Q: The target is a cystatin domain-containing protein from Trichinella, and the binder is a 73-residue minibinder.

Target: MQALAAFIFLFMAVMPEINAESSALDEAKDYIYQSDLQSGKGYFRRVLDVNEVDRSEGLSLTIDALSTTCLVSSEISLEQVYSDECPITKVEYDEIECHLKLDHSKTGQMECTYYGA

Starting binder: QTLLEQATEIVERRVEEMRQNPRERPVITHLWVALRDEDGKLQIFIFEIIQDGSEVEAHYIAGIEILESQQSQ

The two are predicted to dock like this:
């Protein structure tokens, strides 16, 4: 029963109306979680922080993340990824840095670099 | 030119930049390239890039079509 993973819009899209103050951190958390689900492999990542947020041409930001101990599975919700059930770990990678750059039509790139521990 | 070919050209340019800026330690990079097809559907192409100094290899992993009709509510 594969509900299409709610491509949460990267919300990106719709209206940043009341959400105009929606934190870039929350958007990054949603994007990384959906990206992990879509990849279907590895461990869920937690977003720790975002930097260099720029919305003038779409969405551009830098994401600092770490792996969790939870293997990617459709049974694990975003809330669970940020719970004590899925603690972060630096066993394999001690730093994950992503650069996201999307235009207003949500085309663009995300580049994540994994630095070994 | 197909979308995958367009994404591949983007990745090849990035690979050449990486070769010109070698890192001291091996790293793995995942690169997601999001493009729109003729029907306006969002397509994401995923590549893994393995860099060991100036030696850089990219491997295509998967293509994902994003279904936006459910998400535009």
């Amino acid at each position: 029963m594969q509900a299409l993973a709610a491509f949460i819009f990267l919300f990106m899209a719709v209206m940043p109306e009341i959400n105009a103050e929606s934190s870039a951190l929350d958007e990054a958390k949603d994007y990384i979680y959906q990206s992990d689900l879509q990849s279907g492999k590895g461990y869920f990542r937690r977003v720790l922080d975002v930097n260099e947020v720029d919305r003038s041409e779409g969405l551009s930001l830098t994401i600092d993340a770490l792996s969790t101990t939870c293997l990617v599975s459709s049974e694990i919700s975003l809330e669970q990824v940020y719970s004590d059930e899925c603690p972060i770990t630096k066993v394999e990678y001690d730093e994950i840095e992503c650069h996201l750059k999307l235009d207003h039509s949500k085309t663009g790139q995300m580049e994540c670099t994994y630095y070994g521990a | 030119q197909t979308l995958l070919e367009q994404a591949t050209e983007i990745v090849e340019r990035r690979v050449e930049e990486m070769r010109q800026n070698p890192r001291e330690r091996p790293v793995i990079t995942h690169l997601w390239v999001a493009l729109r097809d003729e029907d306006g559907k969002l397509q994401i192409f995923i590549f893994e890039i393995i860099q060991d100094g100036s030696e850089v290899e990219a491997h295509y992993i998967a293509g994902i079509e994003i279904l936006e009709s459910q998400q535009s509510q």

How does this design sit?

A: Its first strand pairs with a target strand: binder I28, H30, W32 and A34 form backbone hydrogen bonds with target Y114, C112, M110 and G108. Binder W32 also rests against a target helix at S35 and S39, while R14, on the binder's first helix, forms a salt bridge with target E111. All structures and outcomes here are computed, not measured. Each candidate is made from, and compared with, the best design so far, called the template.

Q: What does A34→S + L35→H do in the first strand?

A: It is computed to be strongly unfavorable. Serine adds hydrogen bonds to the target backbone at K106 and G108, while position 35 only grazes target T107 either way. Burying polar groups may be costly, but neither replacement can be blamed alone.

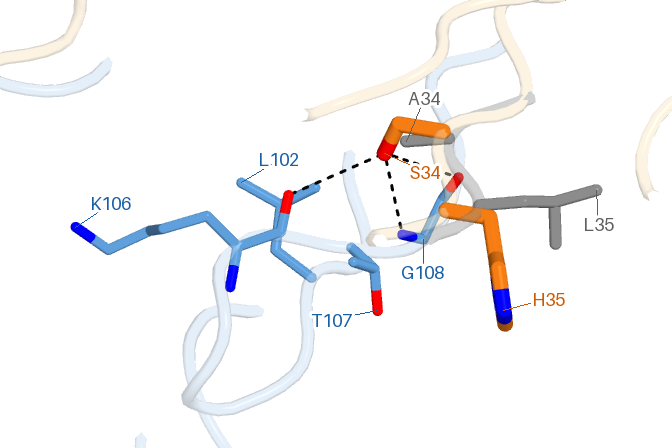
A34→S + L35→H, with old side chains gray, new ones orange, and target L102, K106, T107 and G108 blue. Throughout, dashed lines are the polar contacts of just the one model drawn; the discussion ignores those that don't recur across predictions.

Q: And M18→H, in the first helix?

A: Predicted affinity is much lower. Both side chains merely brush target E111, but the binder shifts and its R14 stops packing against that glutamate. Methionine may help position the helix.

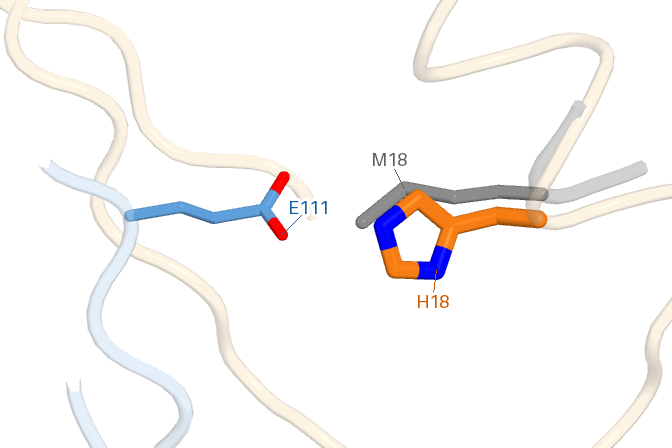
M18→H beside target E111.

Q: How about I10→F + R14→E in that helix?

A: The candidate scores far below the template. Phenylalanine gains contact with target Q109, but the salt bridge to target E111 gives way to neighboring negative charges. Repulsion is a likely cause, though the replacements are not separated.

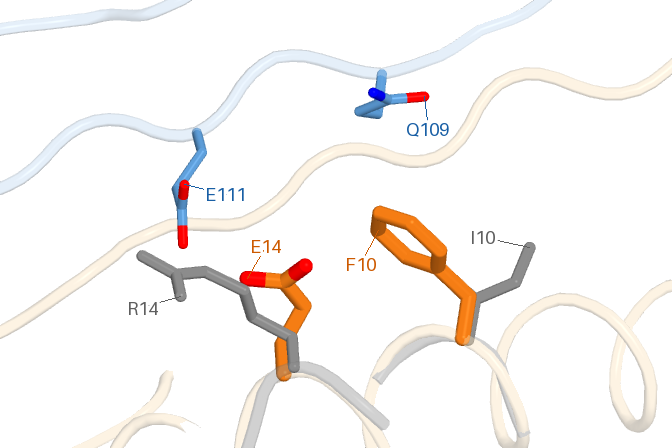
I10→F + R14→E with target Q109 and E111.

Q: What happens with A34→L in the first strand?

A: The modelled interface improves, and this becomes the template. Alanine's packing is limited to target T107, whereas leucine also reaches L102, G108 and Q109 and keeps the backbone bond. The larger nonpolar side chain probably fills spare room. Binder R25 also settles against target Y115.

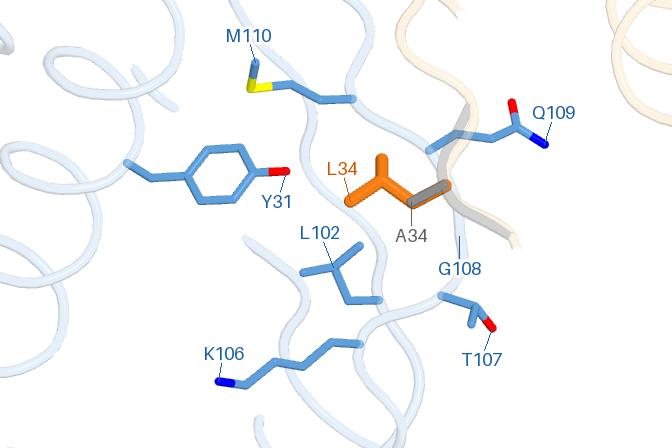
A34→L among target residues including L102, T107, G108 and Q109.

Q: What about W32→L + L42→W, in the first and second strands?

A: The pair is predicted to be very harmful. In the template, W32 lies against target S35 and M110, and L42 skims target K106 and T107. The candidate cannot be placed reliably, so there are no new contacts to interpret.

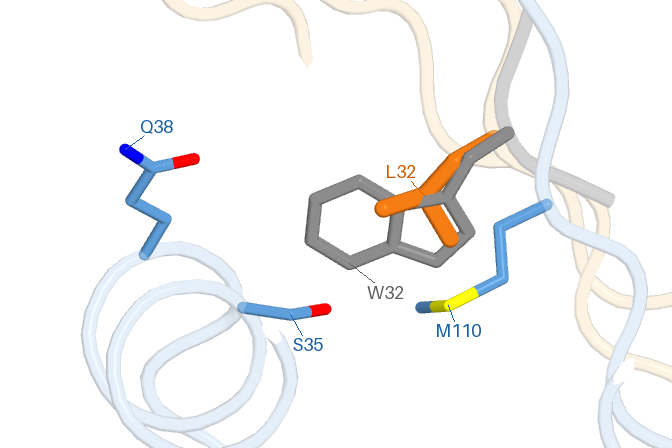
W32→L with target S35, Q38 and M110.

Q: And R23→S + H30→E, in a loop and the first strand?

A: Predicted affinity is about unchanged, and the template stays. The hydrogen bond from position 23 to target Y115 disappears, as does side-chain contact between position 30 and target Y114. The backbone bond to target C112 survives and may matter more.

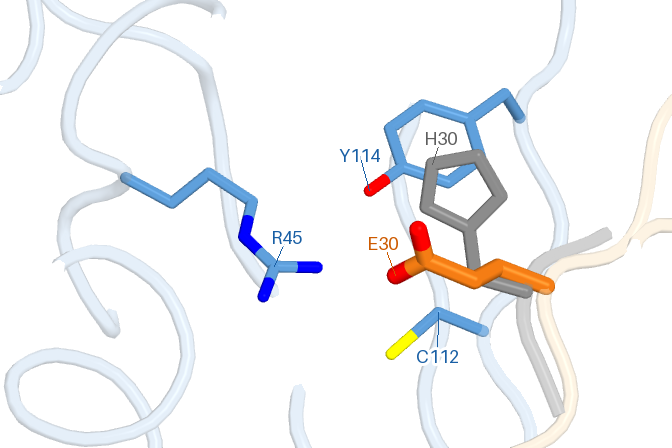
H30→E with target R45, C112 and Y114.

Q: How does L42→D fare in the second strand?

A: The modelled interface deteriorates sharply. Light contact with target K106 and T107 vanishes and the binder moves. Its W32 loses packing with target M110, and its L34 with target L102 and Q109. Leucine may support these neighbors in a way charged aspartate cannot.

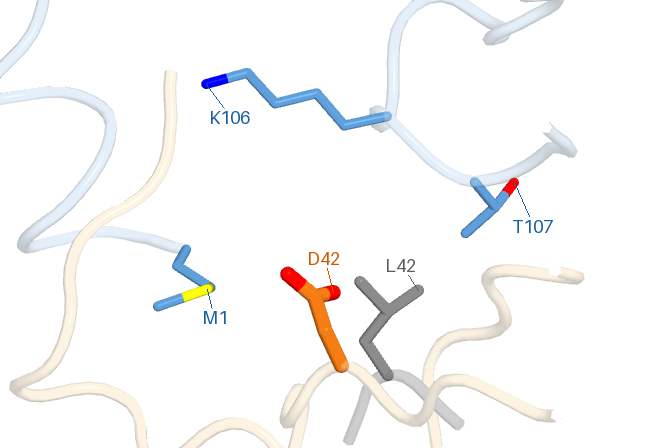
L42→D with target M1, K106 and T107.

Q: What does R14→K do in the helix?

A: It scores far below the template. Lysine still forms the salt bridge with target E111, so the contacts do not explain the drop. Arginine's reach or broader charged group may count.

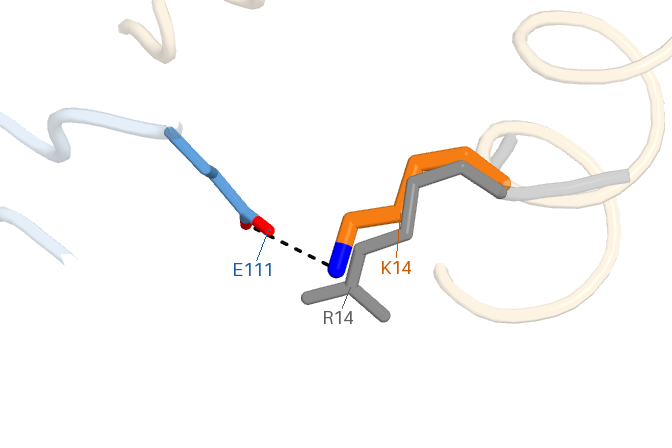
R14→K beside target E111.

Q: And the loop replacement R25→Y?

A: It is computed to be unfavorable. Here arginine forms a salt bridge with target D94 and leans on target Y115. Uncharged tyrosine makes no lasting contact, which plausibly accounts for the loss.

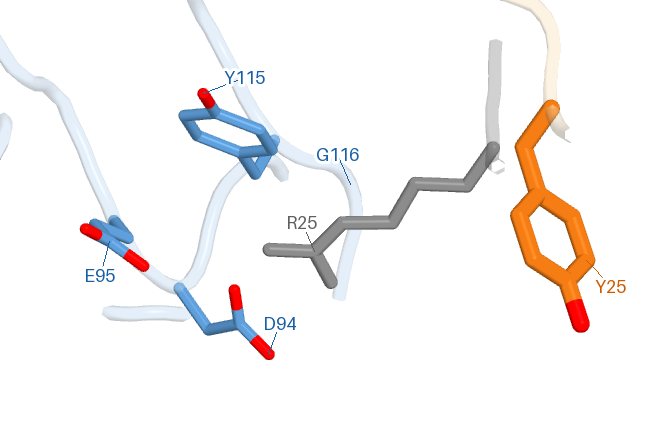
R25→Y with target D94, E95, Y115 and G116.

Q: What about L31→A in the first strand?

A: Predicted affinity is far lower. Leucine lies against target E111, while alanine scarcely reaches it or M110. New contacts from binder W32 and I66 to the target helix apparently cannot make up for the missing bulk.

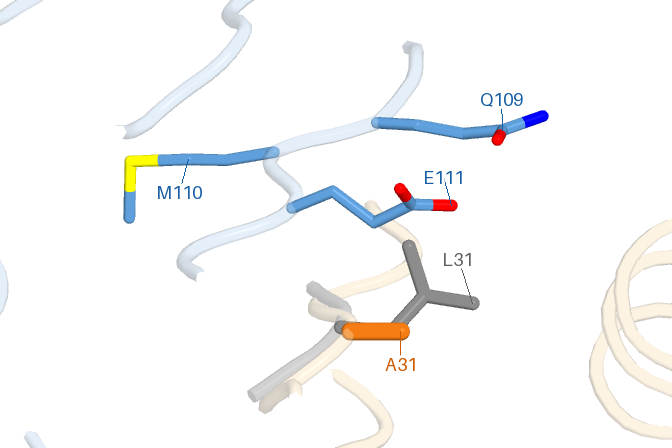
L31→A with target Q109, M110 and E111.

Q: How does L42→A compare in the second strand?

A: It is predicted to be very harmful. Alanine loses touch with target K106 and T107, and binder W32 and L34 lose the same packing as with aspartate. That suggests removing leucine is damaging even without adding a charge.

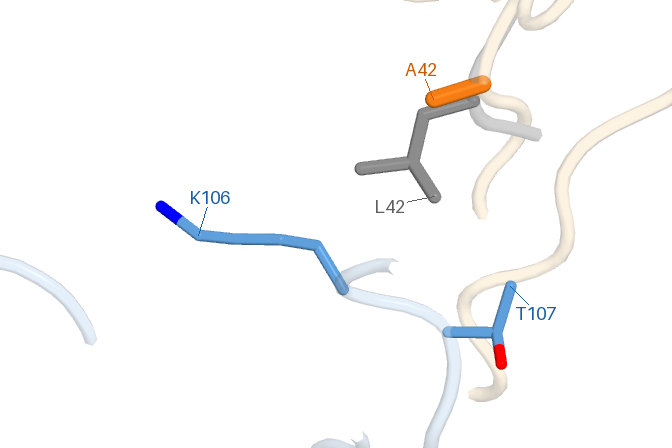
L42→A with target K106 and T107.

Q: And I10→L in the helix?

A: It is predicted to be harmless, but is not carried forward. Only a glancing contact with target Q109 is lost, and it seems to contribute little.

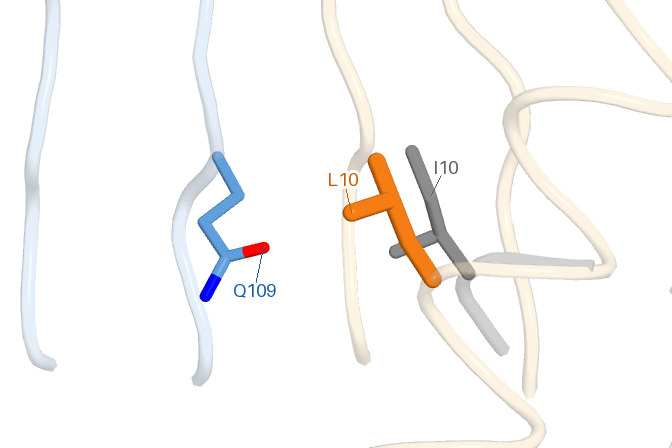
I10→L with target Q109.

Q: What comes of W32→M in the first strand?

A: This candidate scores above the template and takes its place. Methionine keeps tryptophan's contacts with target S35 and M110, but the binder shifts. Its L34 now meets target Y31, and its I46 meets target S35 and Q38. Meanwhile binder R23 and R25 release target Y115, and binder T29 loses its hydrogen bond to target T113. A slimmer, flexible side chain may let the sheet settle against the target helix.

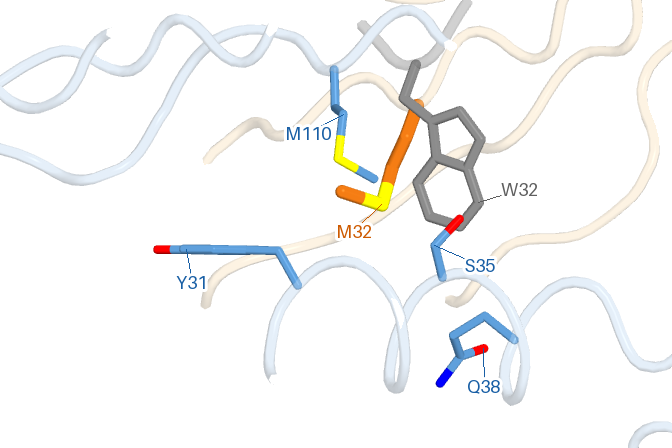
W32→M with target Y31, S35, Q38 and M110.

Q: What about Q71→L, in the binder's tail?

A: It scores level with the template, which is retained. Glutamine has no stable partner, whereas leucine rests on target Y31 and Q34. Other contacts appear too, while binder L34 loses target Q109. Added contact need not raise predicted affinity.

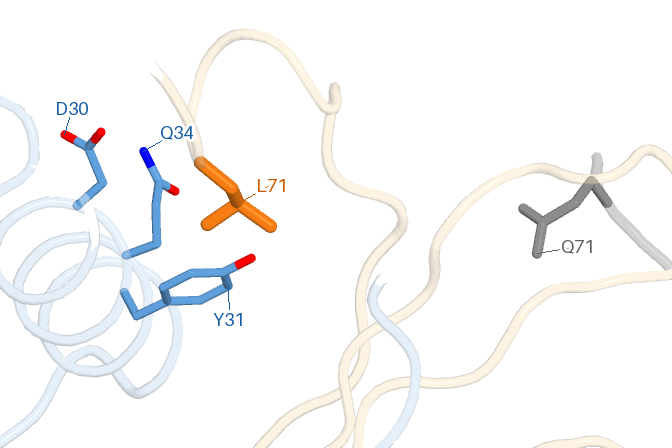
Q71→L with target D30, Y31 and Q34, the old binder overlaid on the new pose.

Q: And H30→Y in the first strand?

A: The modelled interface deteriorates greatly. Both residues bond to the backbone of target C112 and lie against target Y114. Elsewhere, binder T29 regains its hydrogen bond, but binder L31, L34 and I46 lose target Q109, Y31 and S35, respectively. The larger ring may disturb how the sheet sits.

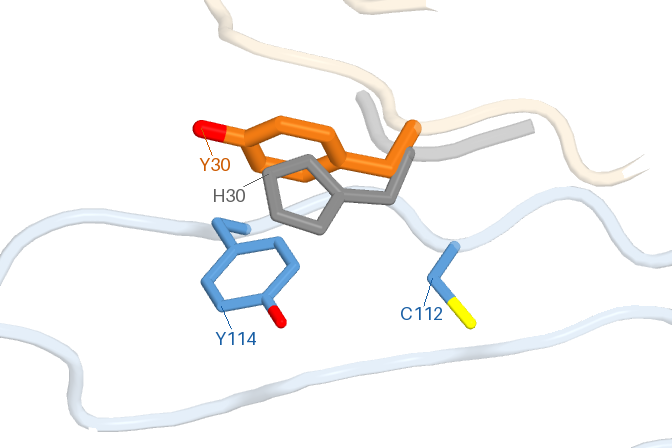
H30→Y with target C112 and Y114.

Q: What does R25→M do in the loop?

A: It is computed to be neutral and is not kept. Neither residue holds on to the target, though binder L34 slips from target Q109. Arginine has already lost its salt bridge in this template, which may explain the contrast with tyrosine.

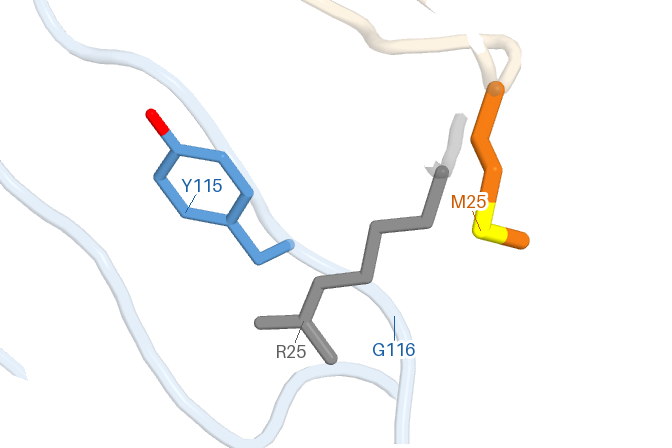
R25→M with target Y115 and G116.

Q: How about I44→S + A62→S, in the second and third strands?

A: Predicted affinity is higher, and both enter the template. Before, I44 has no persistent contact and A62 touches target S39. Now both serines hydrogen-bond with target Q38, through backbone and side chain. Small polar residues seem to suit this glutamine, though packing also changes elsewhere and neither serine earns the credit alone.

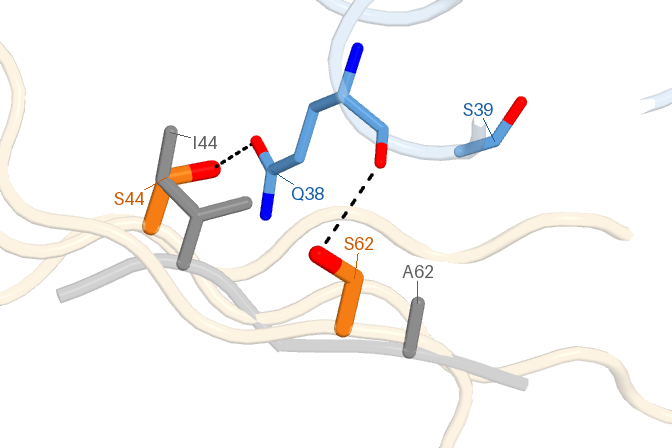
I44→S + A62→S with target Q38 and S39.

Q: And I28→P + I46→F, in the first and second strands?

A: The pair is computed to be highly unfavorable. Proline, which has no backbone NH, loses the bond to target Y114 and meets E111 instead. Phenylalanine keeps target Q38 and S39 but loses S35. The binder shifts, pulling its V27 off target T113 and Y115. Broken strand pairing is a plausible cause, although the bulky ring may contribute.

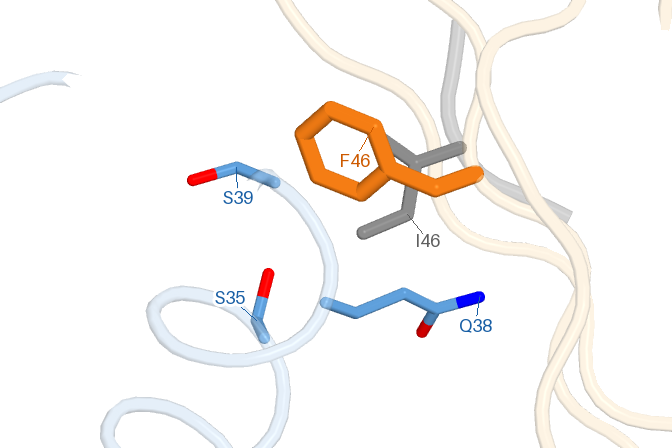
I46→F with target S35, Q38 and S39.

Q: What happens with L31→Q in the first strand?

A: It scores far below the template. Leucine nestles against target Q109 and E111, whereas glutamine yields no trustworthy placement of the binder. Together with alanine's result, this suggests the position needs nonpolar bulk.

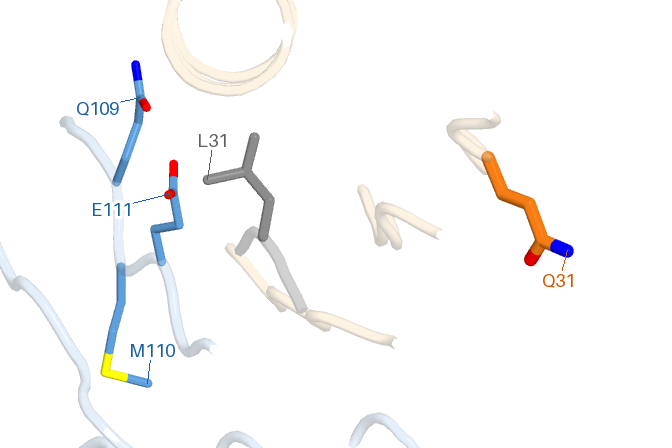
L31→Q with target Q109, M110 and E111, the candidate overlaid on the earlier design's pose.

Q: Which design is best overall?

A: The one carrying W32→M + A34→L + I44→S + A62→S. It scores far above the start, and its interface is predicted with confidence.

Final binder: QTLLEQATEIVERRVEEMRQNPRERPVITHLMVLLRDEDGKLQSFIFEIIQDGSEVEAHYISGIEILESQQSQ

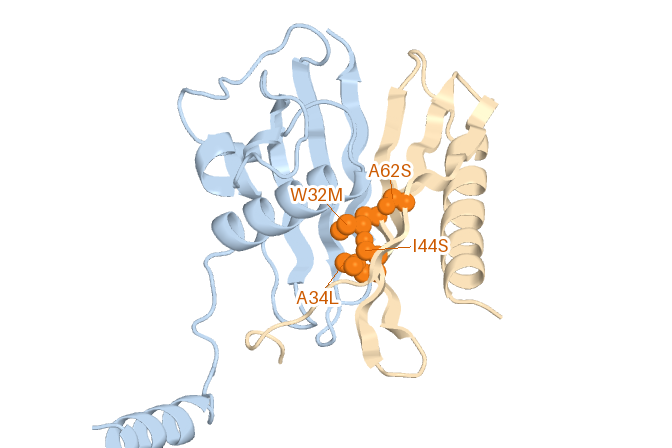
The final complex, with the target pale blue, the binder pale orange, and side chains that differ from the start as orange spheres.

Q: What does this target want from a binder?

A: The predictions favor a strand paired with target G108 to Y114 through the backbone of binder positions 28, 30, 32 and 34. They prefer medium-sized nonpolar side chains along it: leucine at 31 against target Q109 and E111, methionine at 32 against target M110, and leucine at 34 against target L102 and T107. They also favor arginine at binder position 14 facing target E111, leucine at 42 as apparent support, and serines at 44 and 62 together facing target Q38.

On the binder, they disfavor lysine at 14, histidine at 18, tyrosine at 30, and small or polar residues at 31 or 42. Glutamate at 14 and proline at 28 look risky too, though each appears only in a pair. Positions 10, 23 and 71 seem more tolerant, and arginine at 25 appears to matter only when it reaches the target.